User: The target is a transcription regulator from Staphylococcus, possibly a single domain of it: MCKAEINGIMNEYNVYQSKVIVAESYLIDHNKVEIGKIYKLNDGSEQFFKVERLKGVFAWGFRINSAEPEEGLPLALLKI

The starting binder is a nanobody, numbered sequentially along the chain: QVQLVESGGGLVQAGDSLRLSCAASGRTSSNAVMGWFRQALGKEREFVAVIDLSNDDTYYTDSVKGRFTISRDNAKNTVYLQMNSLKPEDTAVYYCARKDFYKDPYTGDHKPEDYWGQGTQVTVSS

Predicted structure:
Amino acid sequence: MCKAEINGIMNEYNVYQSKVIVAESYLIDHNKVEIGKIYKLNDGSEQFFKVERLKGVFAWGFRINSAEPEEGLPLALLKI
Amino acid sequence: QVQLVESGGGLVQAGDSLRLSCAASGRTSSNAVMGWFRQALGKEREFVAVIDLSNDDTYYTDSVKGRFTISRDNAKNTVYLQMNSLKPEDTAVYYCARKDFYKDPYTGDHKPEDYWGQGTQVTVSS
Repeated sequence: MCKAEINGIMNEYNVYQSKVIVAESYLIDHNKVEIGKIYKLNDGSEQFFKVERLKGVFAWGFRINSAEPEEGLPLALLKI
Repeated sequence: QVQLVESGGGLVQAGDSLRLSCAASGRTSSNAVMGWFRQALGKEREFVAVIDLSNDDTYYTDSVKGRFTISRDNAKNTVYLQMNSLKPEDTAVYYCARKDFYKDPYTGDHKPEDYWGQGTQVTVSS
């Protein structure tokens, strides 16, 4: 496997993982995600996320561990 | 606007306990989280514990679960970190932190405001 082929595989792997997380979020019962509650993220980051609102399969809110602005995260990223 | 004052740090031996305090003063929001981060020498600052001031829910990093307890005194605007069974790896500067979820009265947009204390040293000798 050549270097260019390996790099192409890694790019497709990252895109595939993002699509898998979004697809998995369709399986989450949105009633189990509570607005105003803080959830640990399932990405190994040791970060927590406060949910302010839900839109489709995304939770919109703020990371507690950083000063990042409001962002939308797929529900499968939340450790429910 | 909000000032945070930590106290309670010090030098202790492994297995000892310490209680950190963080008093908040100034304009405060009822929709806020408050808690503790720590930074060991030569390392990045890491999350330790947080309490949601709206409902008293608590959250901890895995390495301190079962040993550390975060709590608050509503009347004093003070958050506490009870640190039991201290280990040398708990040695760090501990920072009190607060995030207010402030709604901008002109735009209606939510704007979180972050506040940090000056830090208090905790040193755990073996």

Advisor: However plausible they seem, the structures and binding effects here are predictions, not measurements.

User: Is the binder swap N31S likely to gain or lose affinity for the target?

Advisor: It is likely to lose affinity, so the starting design remains the running best. N31, in CDR1, only grazes target K50. Serine is shorter and still polar, but the variant cannot be placed reliably on the target, and so faint a contact does not explain the loss.

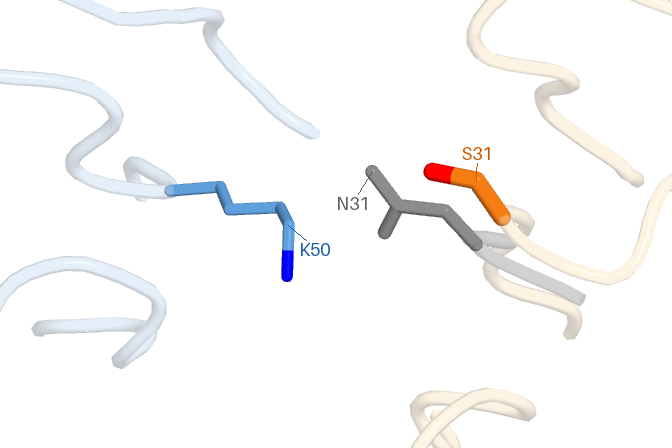
N31S beside target K50, with the old side chain gray, the new one orange and target residues blue. Throughout, dashed lines are the polar contacts of just the one model drawn; some don't hold up in repeat predictions, and the text doesn't count them.

User: Is Y59F/D114S predicted to strengthen or weaken binding?

Advisor: Neither; predicted binding stays about the same, and the pair is dropped. In CDR2, Y59 rests against target I38 and F48 and hydrogen-bonds to the I38 backbone. In CDR3, D114 brushes target S66 and A67. Phenylalanine keeps the ring without its hydroxyl, while serine removes a charge. The variant's pose is uncertain, and the effects of the two swaps cannot be separated.

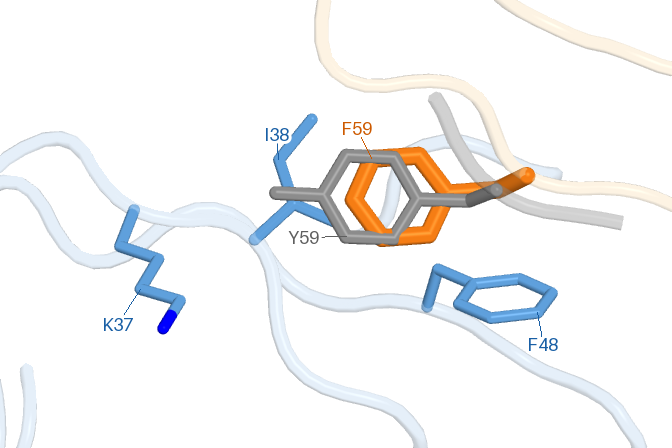
Y59F with target K37, I38 and F48.

User: Does E113D strengthen predicted binding?

Advisor: No, it stays about the same, and the running best stands. This swap shortens an acidic CDR3 side chain while keeping its charge. Neither version makes lasting contact with the target, which fits the neutral result.

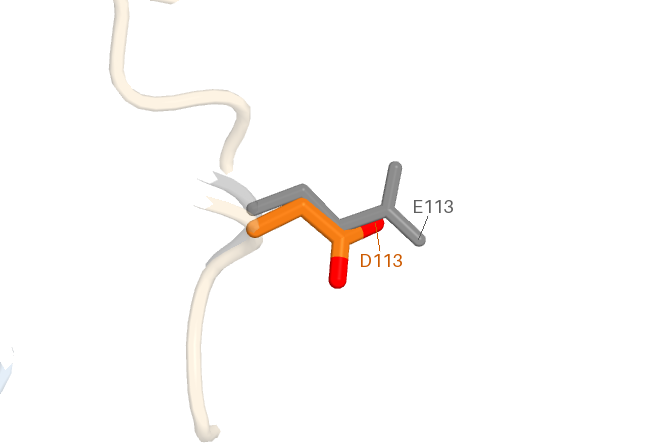
E113D, with no target residue near enough to be drawn.

User: Characterise the effect of F101W on binding.

Advisor: Unfavourable: predicted binding suffers, so F101 stays. Its ring, in CDR3, lies against target K50 and F62, a lysine with a long aliphatic stem and a fellow aromatic. Tryptophan may be too bulky for that spot, though there is no dependable pose to confirm it.

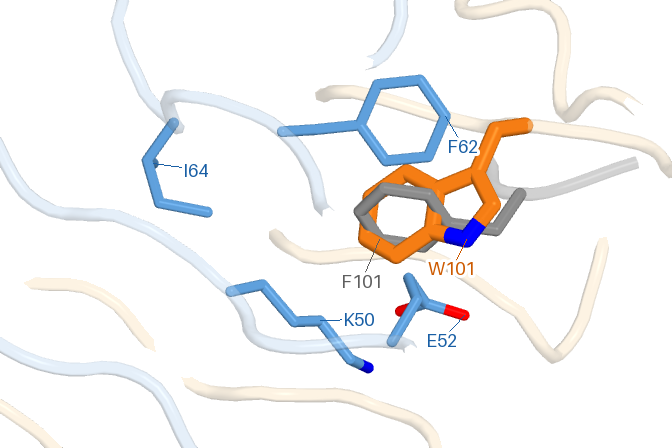
F101W among target K50, E52, F62 and I64.

User: Will the target be bound less tightly after D114Y?

Advisor: Yes, less tightly by prediction, and the swap is discarded. Binder D114 sits at the fringe, just reaching the target loop at S66 and A67. A large ring may be awkward there, but the variant's placement is unresolved, so the cause remains open.

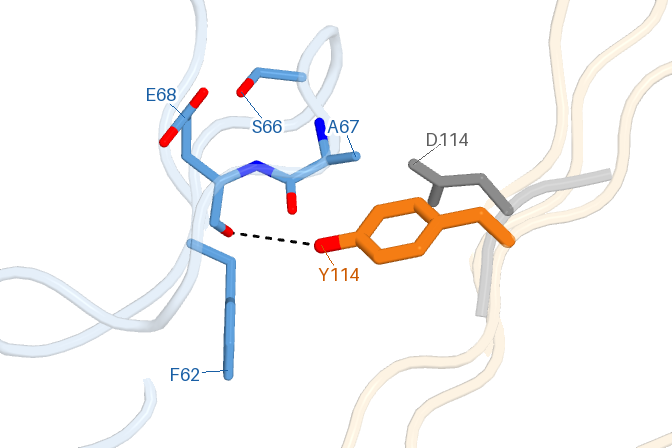
D114Y near target F62, S66, A67 and E68.

User: Assess whether H110R is likely to gain or lose affinity.

Advisor: Likely neither; affinity probably holds, and the starting design is still the running best. H110, in CDR3, only skims target E52 and F62. The longer, positively charged arginine forms a salt bridge with E52 and settles against F62. Elsewhere, binder framework residue T61 loses its hydrogen bond to target E46, which may offset the gain.

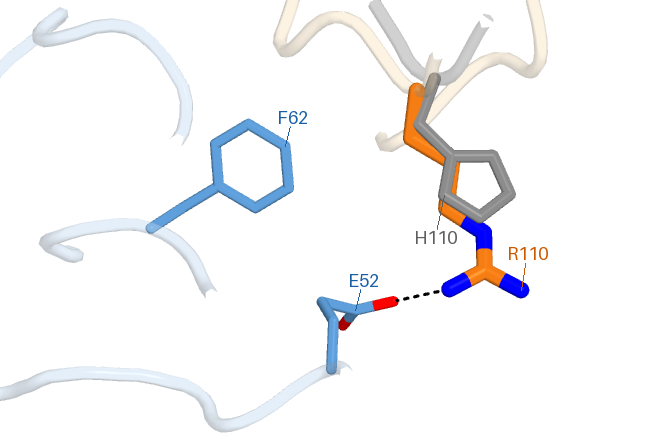
H110R with target E52 and F62.

User: Is P112E predicted to strengthen or weaken binding?

Advisor: It is predicted to strengthen it, and this step gives a new running best. Proline and glutamate at this CDR3 position both lean on target F62, so the contact changes lie elsewhere. Binder framework residue D62 now presses against target E46 and gains a backbone hydrogen bond with it, while binder K65 comes near the like-charged target K40. Binder D52 loses its salt bridge to target K50, and binder Y59 its bond to the target I38 backbone. Removing a rigid proline may let the binder reseat itself, but this mixed ledger does not clearly explain the improvement.

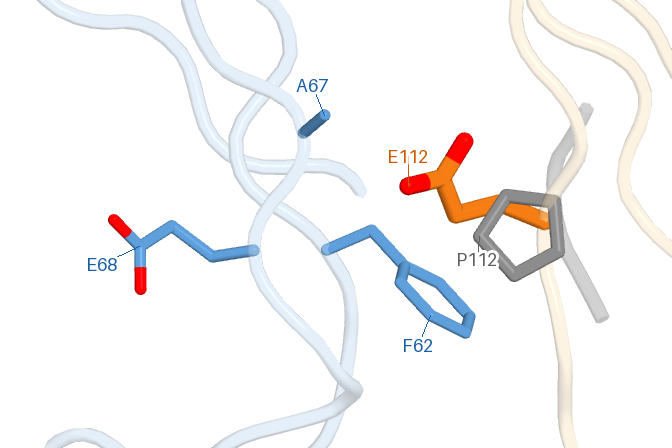
P112E with target F62, A67 and E68.

User: With P112E carried forward, does Y59W strengthen binding?

Advisor: No, predicted binding gets much weaker, and the swap is rejected. Binder Y59 still lies across target I38 and F48, whereas the tryptophan variant has no trustworthy pose. This hydrophobic patch may have room for a single ring but not for the broader indole.

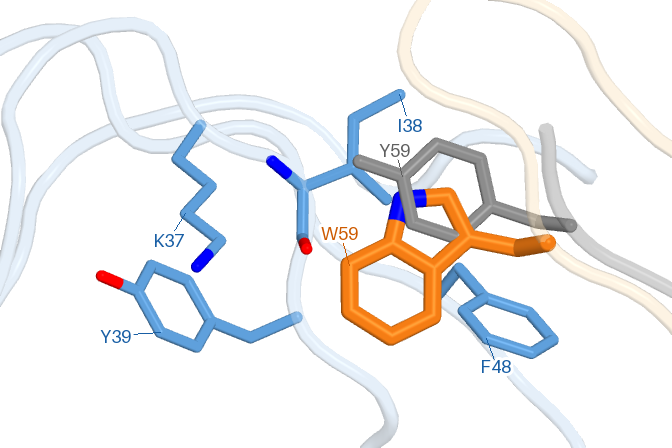
Y59W with target K37, I38, Y39 and F48.

User: How would you characterise the effect of D52V?

Advisor: Strongly unfavourable: computed binding suffers badly, so binder D52 stays. This CDR2 residue touches target I38, which might seem to invite a hydrophobic partner, yet the valine variant cannot be positioned with confidence. Its branching may fit poorly, or aspartate's polarity may help shape the loop. The salt bridge to target K50 is already absent from the running best, so losing it cannot be the reason.

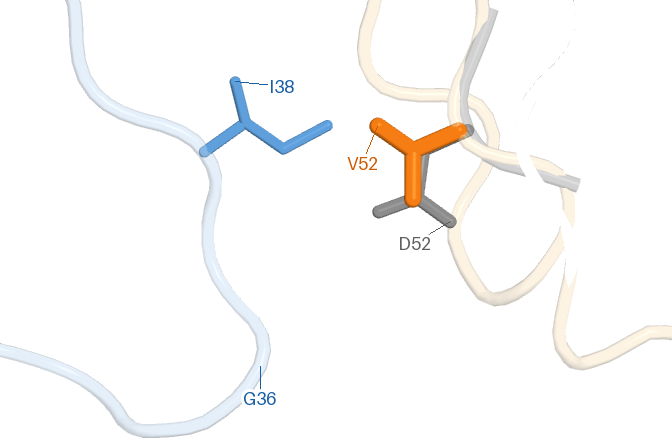
D52V laid onto the earlier design's pose, with target G36 and I38.

User: Will the target be held less tightly after V33D?

Advisor: Yes, far less tightly in the prediction, and the running best is unchanged. V33, in CDR1, makes a hydrophobic contact with target I64. No reliable arrangement emerges for aspartate, but burying a charge against a nonpolar side chain would plausibly be costly, because it must shed water and gets little in return.

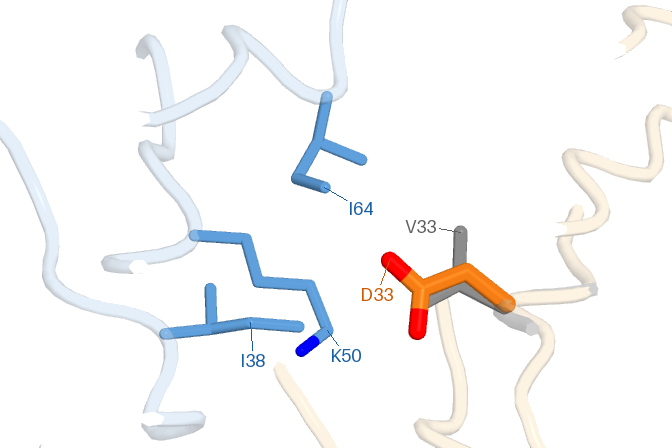
V33D laid onto the earlier design's pose, with target I38, K50 and I64.

User: On the P112E background, is F101W likely to gain or lose affinity?

Advisor: It is likely to lose a great deal, and it is again set aside. Binder F101 still sits against target K50 and F62, and the variant again lacks a settled pose. A loss on both backgrounds suggests that the site suits the smaller ring.

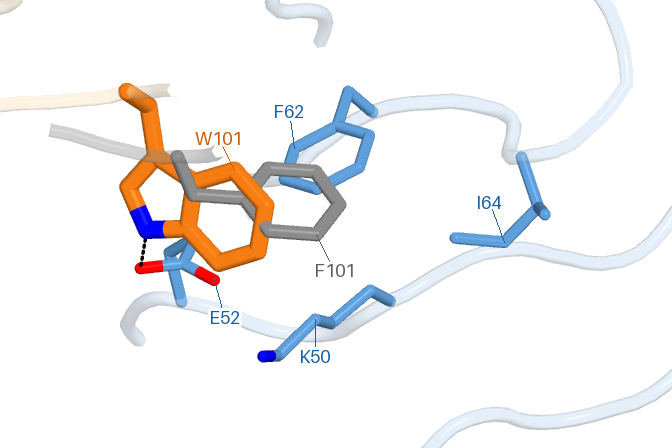
F101W with target K50, E52, F62 and I64.

User: Is Y59F, as a single swap, predicted to strengthen or weaken binding?

Advisor: It is predicted to strengthen it, making Y59F/P112E the running best. Phenylalanine preserves the contacts with target I38 and F48, although the backbone hydrogen bond between binder D62 and target E46 disappears. Since P112E, the tyrosine has had no bond to the target I38 backbone, so its hydroxyl may have become an unsatisfied polar group beside a hydrophobic patch. That could explain the contrast with Y59F/D114S, made when the bond was still there to lose, though D114S clouds the comparison.

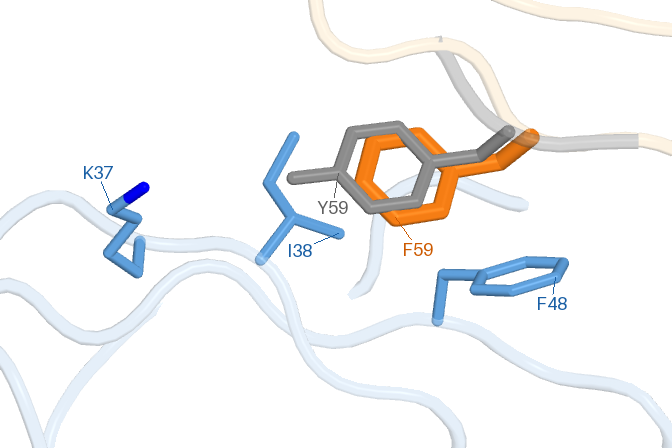
Y59F beside target K37, I38 and F48.

User: Does V33I strengthen binding to the target?

Advisor: No, modelled binding gets much weaker, so binder V33 is retained. Isoleucine is just one carbon larger and still hydrophobic, yet valine's contact with target I64 gives way to an uncertain pose. Together with V33D, this suggests a snug site that is sensitive to both size and polarity.

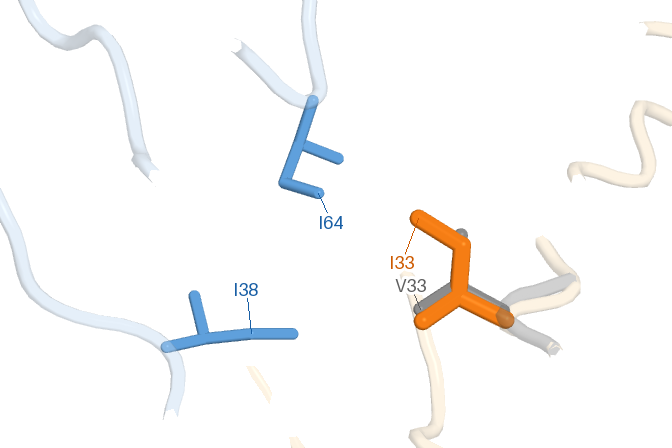
V33I with target I38 and I64.

User: Characterise the effect of K103R/H110R.

Advisor: Favourable: predicted binding improves, and both CDR3 swaps join the running best. Binder position 103 has no persistent target contact as either lysine or arginine. Binder H110 by now lies against target E52, F62 and E70. Arginine keeps those contacts and also reaches target R53, at the price of bringing two positive charges together. The neighbouring glutamates may compensate. Although the contacts point to R110, H110R alone is predicted to be neutral on the starting design, so neither swap can take sole credit for this step.

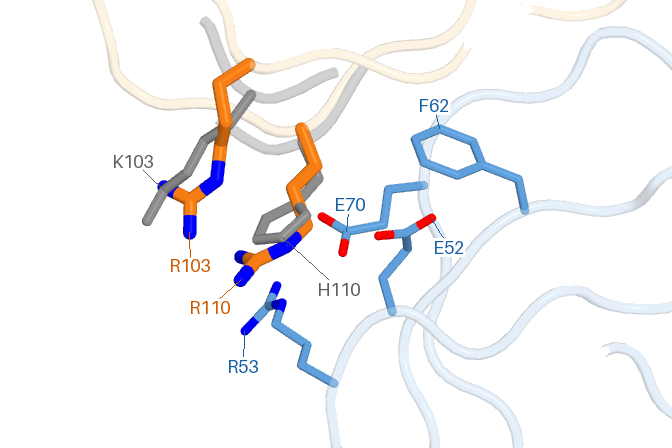
K103R/H110R with target E52, R53, F62 and E70.

User: Will the target be bound less tightly after E112Q?

Advisor: No, it is expected to be bound more tightly, and the swap is carried forward. Glutamine keeps the contact with target F62 and adds hydrogen bonds to the backbone of target A67 and E68. Its amide can donate to backbone carbonyls, which a charged glutamate cannot, and shedding a negative charge probably helps beside this acidic loop. Binder R110 also gains a salt bridge with target E52.

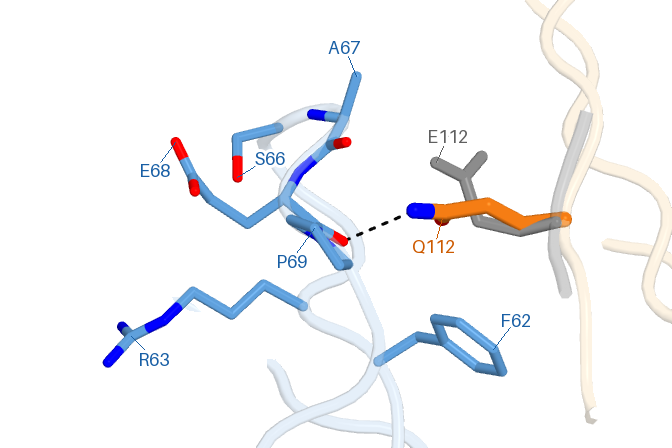
E112Q with target F62, R63, S66, A67, E68 and P69.

User: Assess whether V50T is likely to gain or lose affinity.

Advisor: Likely neither; affinity probably holds, and the running best keeps valine. Binder V50, in CDR2, nestles against target I64, and threonine does the same. Their branched shapes are nearly identical, which may be why the hydroxyl is tolerated.

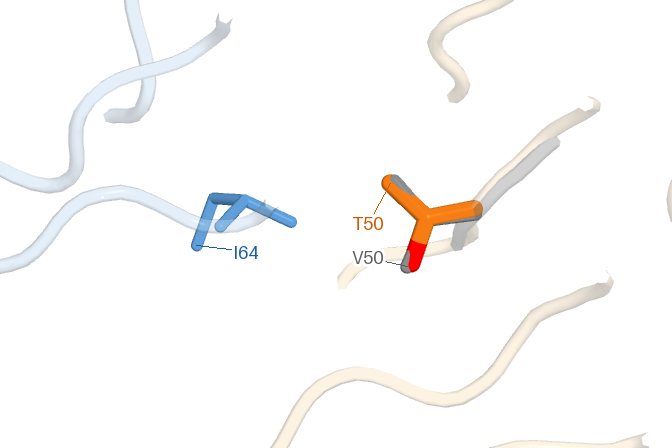
V50T beside target I64.

User: Which design comes out best overall?

Advisor: It is Y59F/K103R/H110R/P112Q, which is predicted to bind far better than the start and has a confidently modelled interface. Its sequence is: QVQLVESGGGLVQAGDSLRLSCAASGRTSSNAVMGWFRQALGKEREFVAVIDLSNDDTFYTDSVKGRFTISRDNAKNTVYLQMNSLKPEDTAVYYCARKDFYRDPYTGDRKQEDYWGQGTQVTVSS

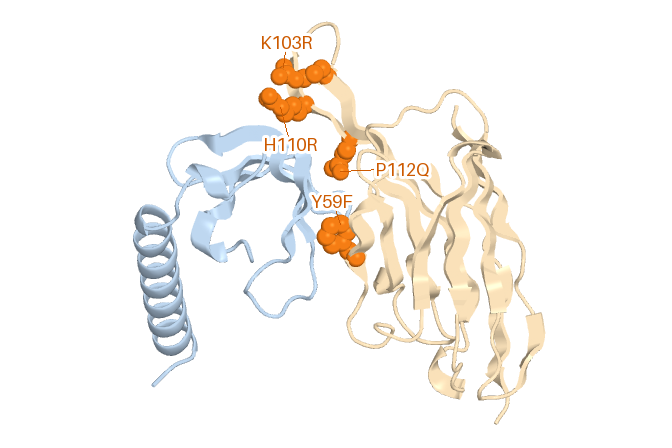
The whole final complex, with the target pale blue, the binder pale orange and the side chains that differ from the start as orange spheres.

User: What does this target want from a binder?

Advisor: The predictions favour closely fitted nonpolar side chains over target I38, F48, F62 and I64. On the binder, that means phenylalanine at 59 against target I38 and F48, at least once the tyrosine's hydrogen bond is gone, and phenylalanine at 101 against target K50 and F62. Target I64 takes small branched partners: valine at binder 33, and valine or threonine at 50.

Around that core, they favour matched polar groups. Glutamine at binder 112 bonds to the target backbone at A67 and E68. Arginine at 110, adopted together with R103, pairs with target E52.

Other binder contacts persist but are untested: F37 and F47 meet target N65, F47 also meets target F48, K99 touches target I64 and bonds to the S66 backbone, T61 bonds to target E46, and D62 pairs with target K40.

The predictions argue most strongly against tryptophan at binder 59 or 101, aspartate or isoleucine at 33, and valine at 52, and also against N31S and D114Y at the edge. On this surface, they appear to reward fit more than added bulk or hydrophobicity.